The surface this binder covers is a mostly helical face of a kinase from Pseudomonadota, possibly a single domain of the protein. Small and hydrophobic side chains lie beside an exposed tryptophan, with loops and charged residues around them. The binder is a 120-residue nanobody that uses all three of its binding loops, CDR1 to CDR3.

Target sequence: MLIVFSGLPGVGKSSIAKELAKKTSAVYLRIDSAEQAIRCSNVLRDDVGISGYSACCALAKDNLLLGHSVIADCVNPVCWSRDTWMAVATEAGVAGLEVEIICSDLEEHRHRVESRKVDIPGLVLPDWKKVTENEYQPWQRPRIIVDTAGKTLCCCVDELLQHLQTCD

Starting nanobody: QVQLQESGGGLVQPGGSLRLSCAASGSTLNILNIGWYRQDPGKGRELVALIRIADIITYAGSVKGRFTISRDNAKNTVYLEMSSLKPEDTAVYYCNAEKLVRRYRPENFWGQGTQVTVSS

Predicted starting complex, target first:
Amino acid sequence: MLIVFSGLPGVGKSSIAKELAKKTSAVYLRIDSAEQAIRCSNVLRDDVGISGYSACCALAKDNLLLGHSVIADCVNPVCWSRDTWMAVATEAGVAGLEVEIICSDLEEHRHRVESRKVDIPGLVLPDWKKVTENEYQPWQRPRIIVDTAGKTLCCCVDELLQHLQTCD
Amino acid sequence: QVQLQESGGGLVQPGGSLRLSCAASGSTLNILNIGWYRQDPGKGRELVALIRIADIITYAGSVKGRFTISRDNAKNTVYLEMSSLKPEDTAVYYCNAEKLVRRYRPENFWGQGTQVTVSS
């Protein structure tokens, strides 16, 4: 199964995705990690462009064809990226599950953005202005929504695990 | 910027085959997907086949199993091999590239179109 995360920076998406990967033994693929590694290679003249998505989608397909579940940890702010992940699942012949992580408490979201720490060496995190200026296209289809406002990590992960148990 | 030129359209009998070509020139960096749409008179353009990043391929249900999309990166050319053609495949076929020109904001680039007519 492919599990595709989406959500703005600072909503708690990566913490939930990592904990879910630990509990399910799924392969964890993080766009930010791929992009930072490519950036630090110094082979590019310009920004990373689509190279991180391209690498992660190829690795996801390989692991799905080997019978592994894959968790894709991405912002996925636009339809083209969301559709690309679902096309990976289709081409691999597996179920794809879309999970949107939100934080409905604006002050809690801002606090997380402003106080969170880098867990990828050298990665520059966006400030609140950049997060609020991010284009995030409205969702046009059903997905699992997990709202992190006022909830612990354990609560959010348990909620998501219950959804996965009903998606047999 | 990227420019697209289609070729290979024409008139064929039902059950026949055609190969469409789309030559891409200019700036071809950060193409998110490239492929083919088609349009009947008075209707909107519908997806036919698409090559996405990492060479993930999408087909419209109506053409799956009959059409094959491929590309030759050395020639910057995308192909649509059409077989078992039906009268309902009659349309103008457009090459499209969706290209990332700003972070997260793609733009669409279109060719001039090539006519495919399947006589019944």

All structures and outcomes here are computed, not measured, so real binding may differ. Numbering runs sequentially along each chain, without an antibody scheme. Each round changes the reference, meaning the best nanobody so far.

Does p.Ala54Phe + p.Ile56Gln weaken or strengthen predicted binding to the target?

Result: Weakens it greatly. In CDR2, Ala54 sits against the target's Ser54, Cys57 and Ala58. Phenylalanine keeps Cys57 but otherwise turns to Thr84 and Val88, while the binder's Gln56 loses isoleucine's contact with Val88. The ring may be too bulky for alanine's niche, though either change could be responsible.

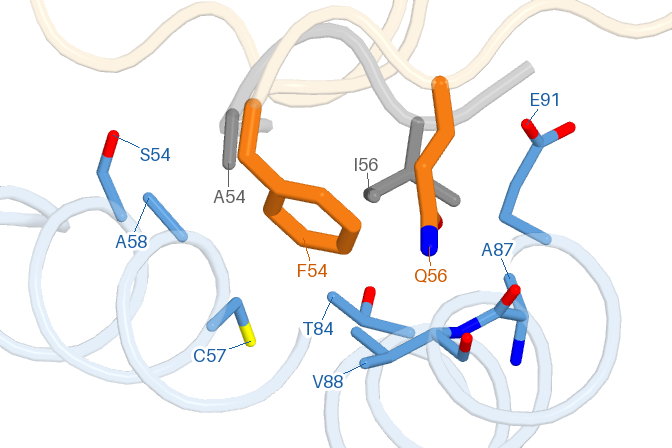
The changes p.Ala54Phe + p.Ile56Gln, with old side chains gray, new ones orange, and target residues including Ser54, Cys57 and Val88 blue. Throughout, dashed lines are the polar contacts of just the one model drawn; a bond that most other predictions lack is treated as absent in the text.

Will p.Ile56Gly + p.Glu98Ile + p.Arg105Lys let the binder engage the target more strongly?

Result: No, about as strongly in the model. Gly56 gives up packing on the target's Ala87 and Val88, Lys105 drops a salt bridge to target Glu135, and binder position 98 has no lasting contact either way. The nanobody shifts, however, and its Arg52 and Arg103 pair with target Glu91 and Glu35, perhaps compensating. The starting design remains the reference.

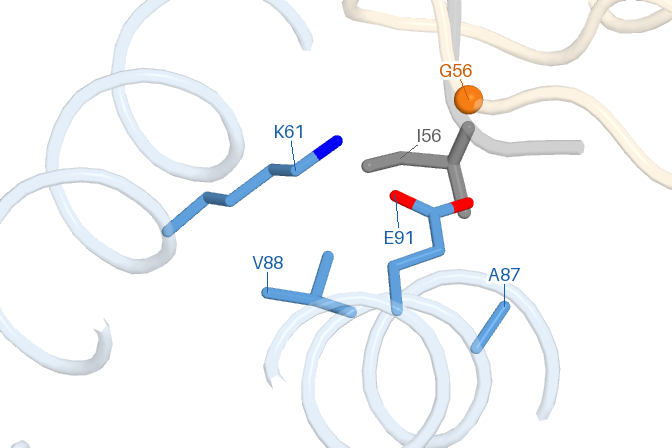
The change p.Ile56Gly beside target Lys61, Ala87, Val88 and Glu91.

What does p.Leu32Ile + p.Arg105His do to the predicted strength of the complex?

Result: Strengthens it. In CDR1, Ile32 keeps leucine's contact with target Trp80 but leaves Ile50. In CDR3, His105 only grazes target Glu135, so that salt bridge seems dispensable. The benefit may arise nearby: the binder's Ile57 gains a backbone hydrogen bond to target Glu91, its Arg103 pairs with Glu35, and its Tyr104 meets Tyr53. Both changes enter the reference.

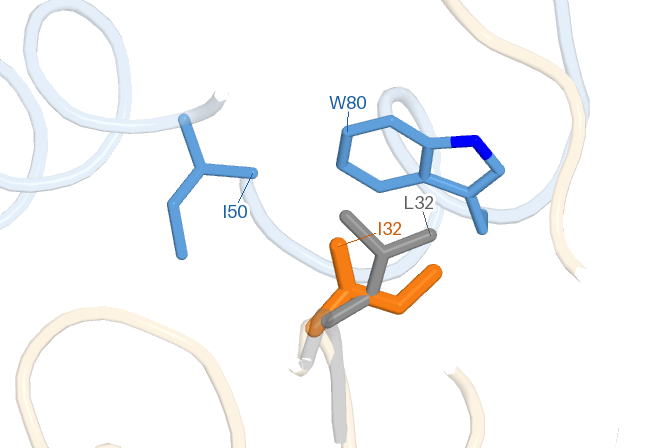
The change p.Leu32Ile beside target Ile50 and Trp80.

Does p.Asn30Asp + p.Arg52Lys weaken or strengthen modelled binding?

Result: Weakens it sharply. Asp30 preserves asparagine's hydrogen bond to the backbone of target Ile50, but Lys52 loses arginine's packing on target Ala87, and the bond from binder Ile57 to target Glu91 disappears. A looser CDR2 could explain this, as could the cost of drawing a charged aspartate out of water.

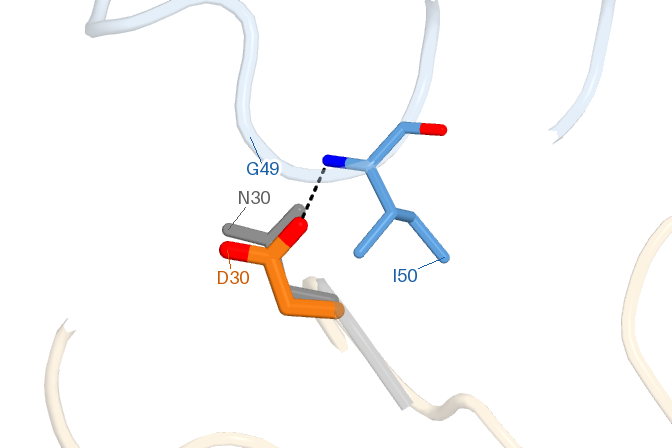
The change p.Asn30Asp beside target Gly49 and Ile50.

Will p.Asn30Val + p.Ile32Lys + p.Arg52Gln give the binder a stronger hold?

Result: No, a far weaker one is predicted. Valine's side chain cannot hydrogen bond to the backbone of target Ile50, and Gln52 lets go of target Ala87. Lys32 still lies against target Trp80, but brings a charge to a hydrophobic contact. Any of these could contribute.

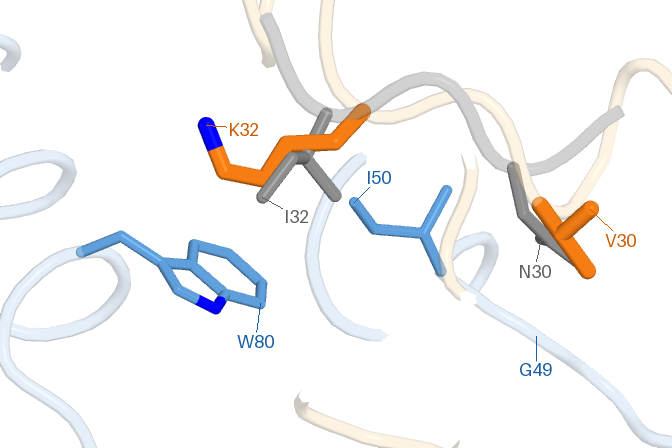
The changes p.Asn30Val + p.Ile32Lys beside target Gly49, Ile50 and Trp80.

What does p.Arg52Tyr + p.Ile53Tyr do to the computed strength of the complex?

Result: Weakens it. Binder position 52 moves from target Ala87 to Thr84, and the new ring at 53 adds target Cys57 and Thr84 to isoleucine's contacts. Meanwhile, the binder's Tyr104 loses its packing on target Tyr53 and its backbone hydrogen bond to Trp80. Extra bulk in CDR2 may come at CDR3's expense.

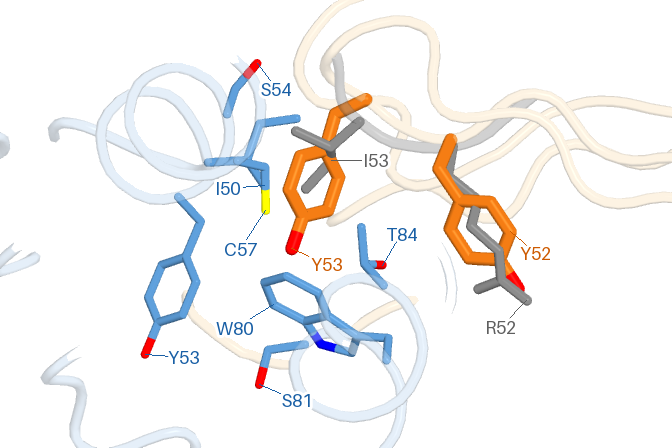
The changes p.Arg52Tyr + p.Ile53Tyr beside target Tyr53, Cys57, Trp80 and Thr84.

Is p.Arg52Tyr + p.Ile57Thr expected to weaken or strengthen binding?

Result: Weaken it. Tyr52 now spans target Thr84 and Ala87, and Thr57 adds a hydrogen bond to target Glu91 while keeping the backbone one. Losses in CDR3 may outweigh these gains, as Arg103 parts from target Glu35 and Tyr104 again loses its links to target Tyr53 and Trp80.

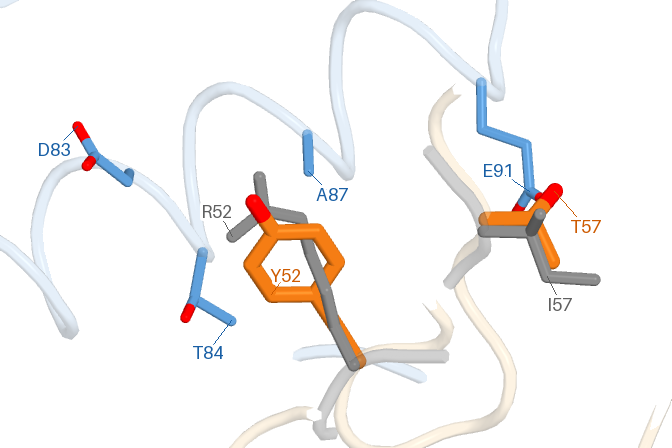
The changes p.Arg52Tyr + p.Ile57Thr beside target Thr84, Ala87 and Glu91.

Will p.Arg52Tyr + p.Pro106Ser let the binder engage the target more strongly?

Result: Yes, more strongly in the prediction. Tyr52 covers target Thr84 as well as Ala87, while Ser106 largely withdraws from proline's place on target Trp80. The binder's Thr58 and Leu100 pick up target Ala87 and Gly49, and this time its Arg103 and Tyr104 keep their contacts. Removing a rigid proline may help CDR3 adapt to the tyrosine in CDR2. Both changes are carried forward.

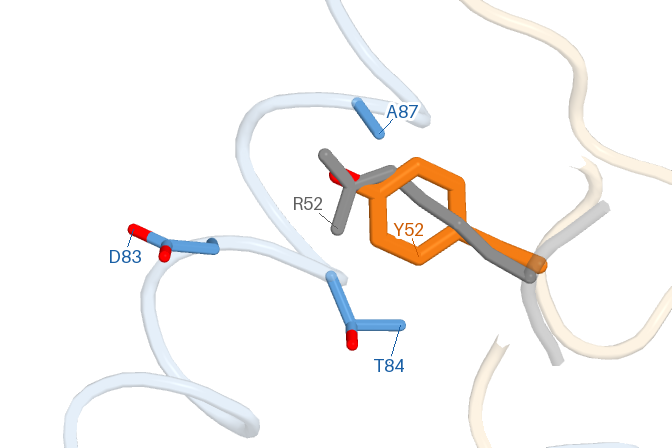
The change p.Arg52Tyr beside target Asp83, Thr84 and Ala87.

What does p.Asn30Arg + p.Ile53Val + p.Tyr104Arg do to the modelled strength of the complex?

Result: Weakens it. Arg30 trades the hydrogen bond to target Ile50 for a salt bridge with Asp47. The shorter Val53 no longer reaches target Tyr53 or Thr84, and Arg104 gains a hydrogen bond to target Asn134 but leaves Tyr53 and Val78. The new polar contacts apparently fail to repay the lost packing.

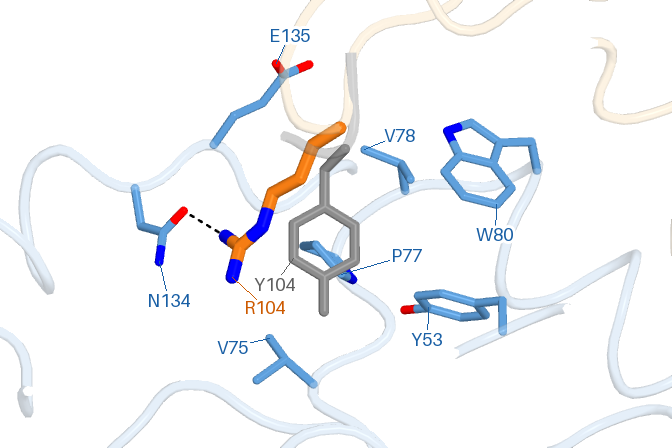
The change p.Tyr104Arg beside target Tyr53, Pro77, Val78 and Asn134.

Does p.Ile32Leu + p.Asp55Gly + p.Ile57Lys weaken or strengthen predicted binding?

Result: Weakens it severely. In the reference, Ile32 rests on target Trp80, Asp55 skims target Lys61 and Glu91, and Ile57 bonds to that glutamate through its backbone. The variant cannot be placed reliably on the target, so contacts cannot explain the drop.

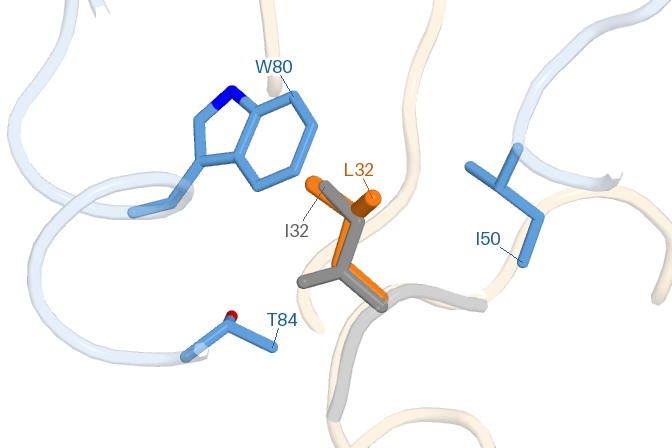
The change p.Ile32Leu with target Ile50, Trp80 and Thr84.

Will p.Ile57Val + p.Ser106Glu tighten the binder's grip?

Result: No, the computed grip is much weaker. Val57 retains the backbone bond to target Glu91, and Glu106 presses against target Trp80, which serine only brushed. A carboxylate beside that ring may unsettle CDR3, where Arg103 loses its salt bridge to target Glu35 and Tyr104 its backbone bond to target Trp80.

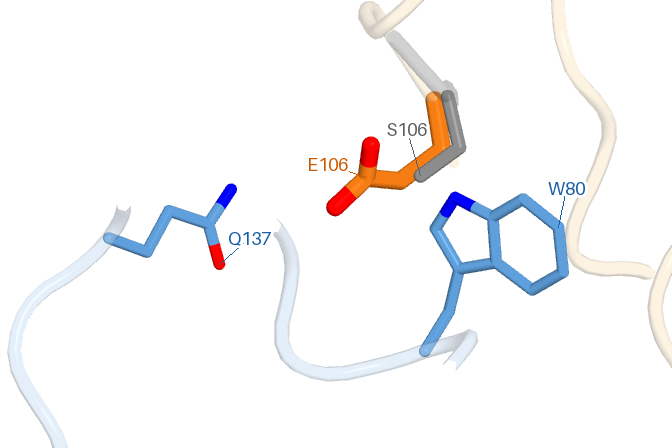
The change p.Ser106Glu beside target Trp80 and Gln137.

What does p.Ile32Gly + p.Ala54Asn + p.Ile56Ala do to the predicted strength of the complex?

Result: Weakens it greatly. Gly32 scarcely reaches target Trp80, Asn54 leaves target Cys57 and Ala58 for Thr84, and Ala56 surrenders most of isoleucine's contact with target Lys61, Ala87, Val88 and Glu91. Thinning the hydrophobic packing of CDR1 and CDR2 together is a likely cause.

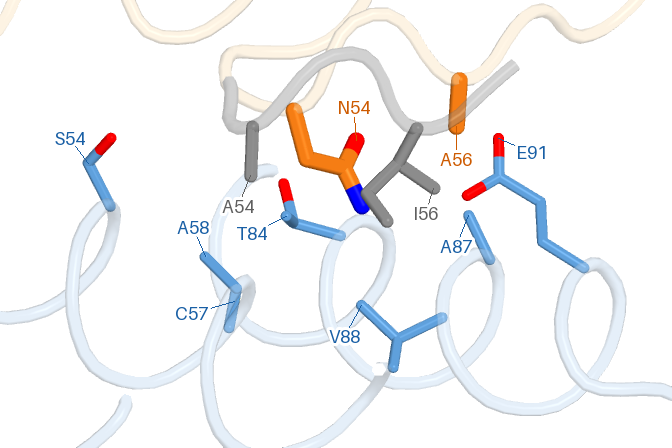
The changes p.Ala54Asn + p.Ile56Ala beside target Cys57, Ala58, Thr84 and Val88.

Does p.Ile56Asp + p.Leu100Ile weaken or strengthen binding in the model?

Result: Weakens it by a wide margin. Asp56 forms a salt bridge with target Lys61, but also sits near the like-charged Glu91 and against nonpolar Ala87 and Val88, surroundings that probably suit isoleucine better. In CDR3, Ile100 keeps target Ile50 and Trp80 but loses Gly49, and may share the blame.

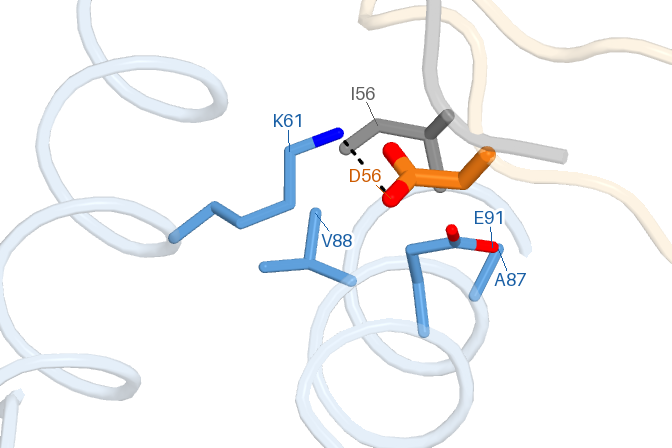
The change p.Ile56Asp beside target Lys61, Ala87, Val88 and Glu91.

Will p.Tyr52Thr + p.Leu100Ile let the binder engage the target more strongly?

Result: No, far less strongly by prediction. The changes remove the ring lying on target Thr84 and Ala87 and reshape the side chain against target Gly49, Ile50 and Trp80. No dependable arrangement of the complex emerges, leaving the new contacts unknown.

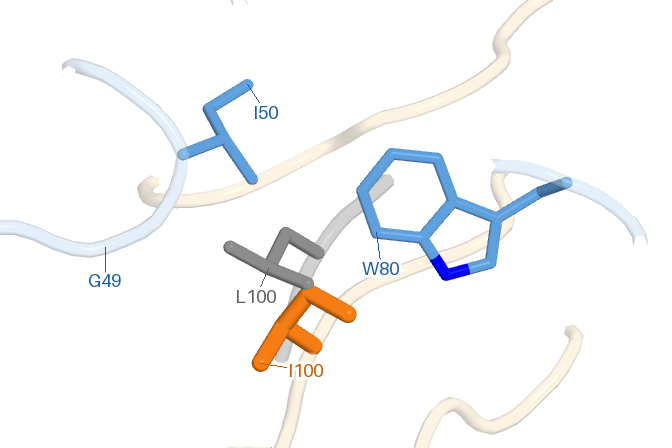
The change p.Leu100Ile with target Gly49, Ile50 and Trp80.

What does p.Tyr52Asn + p.Thr58Met do to the expected strength of the complex?

Result: Weakens it sharply. Asn52 hardly meets target Thr84 and Ala87, and Met58 loses threonine's contact with Ala87. The binder's Ile53 also slips off target Tyr53, and its Ala54 off Cys57 and Ala58, suggesting that much of CDR2 loosens.

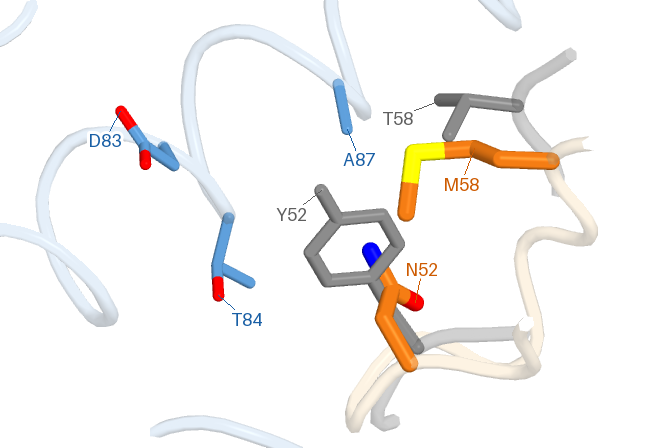
The changes p.Tyr52Asn + p.Thr58Met beside target Asp83, Thr84 and Ala87.

Does p.Ile53Met + p.Leu100Glu + p.Val101Ile weaken or strengthen predicted binding?

Result: Strengthens it. Flexible Met53 keeps isoleucine's contacts and adds target Trp80, while Glu100 leaves that ring and Gly49 but stays on Ile50. Binder position 101 has no stable contact before or after. The binder's Arg103 gains a hydrogen bond to the backbone of target Gly49, though its Tyr104 loses the bond to Trp80. Methionine may take over leucine's job on the tryptophan, but its effect is not isolated. All three changes join the reference.

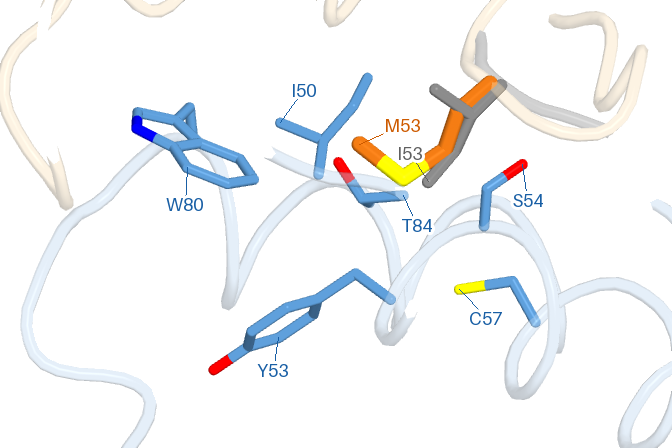
The change p.Ile53Met beside target Ile50, Tyr53, Ser54, Trp80 and Thr84.

Will p.Ile32Met + p.Tyr52Val let the binder hold the target more strongly?

Result: No, much less strongly in the model. Met32 adds target Ile50 to its Trp80 contact, while Val52 keeps target Thr84 but loses Ala87. Although the binder's Asp55 gains a salt bridge to target Lys61, its Met53 leaves Ile50 and Tyr53, and its Ala54 leaves Cys57. The methionines may compete for space, or valine may support CDR2 poorly.

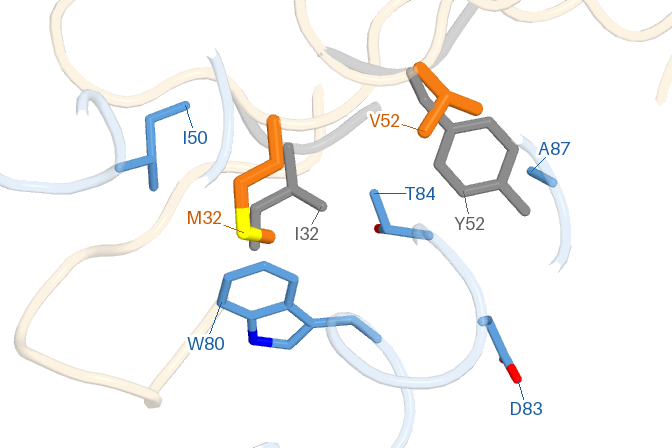
The changes p.Ile32Met + p.Tyr52Val beside target Ile50, Trp80, Thr84 and Ala87.

The best design overall carries p.Leu32Ile + p.Arg52Tyr + p.Ile53Met + p.Leu100Glu + p.Val101Ile + p.Arg105His + p.Pro106Ser. It is predicted to bind far better than the starting nanobody, with a confidently modelled interface.

Final nanobody: QVQLQESGGGLVQPGGSLRLSCAASGSTLNIINIGWYRQDPGKGRELVALIYMADIITYAGSVKGRFTISRDNAKNTVYLEMSSLKPEDTAVYYCNAEKEIRRYHSENFWGQGTQVTVSS

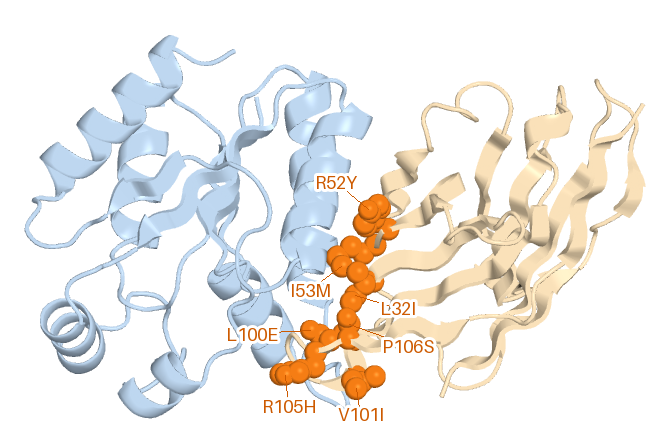
The whole final complex, with the target pale blue, the binder pale orange, and side chains that differ from the start as orange spheres.

On this target, the predictions favor a closely fitted, largely hydrophobic CDR2. That means tyrosine at 52 over target Thr84 and Ala87, methionine at 53 reaching target Ile50, Tyr53 and Trp80, a small alanine at 54 against target Cys57 and Ala58, and isoleucine at 56 on target Val88, although glycine there is tolerated in a shifted complex. In CDR1, they favor a neutral hydrogen-bonding asparagine at 30 for the backbone of target Ile50, and isoleucine at 32 for Trp80. In CDR3, they favor a positive Arg103 facing target Glu35 and an aromatic Tyr104 across target Tyr53, Pro77 and Val78.

Because every round combines changes, these preferences are inferences. The predictions argue against short side chains at binder position 52, larger ones at 54, and acidic ones at 30, 56 or 106. They also disfavor gaining a salt bridge or hydrogen bond at the price of the packing that seats CDR2 and CDR3 together.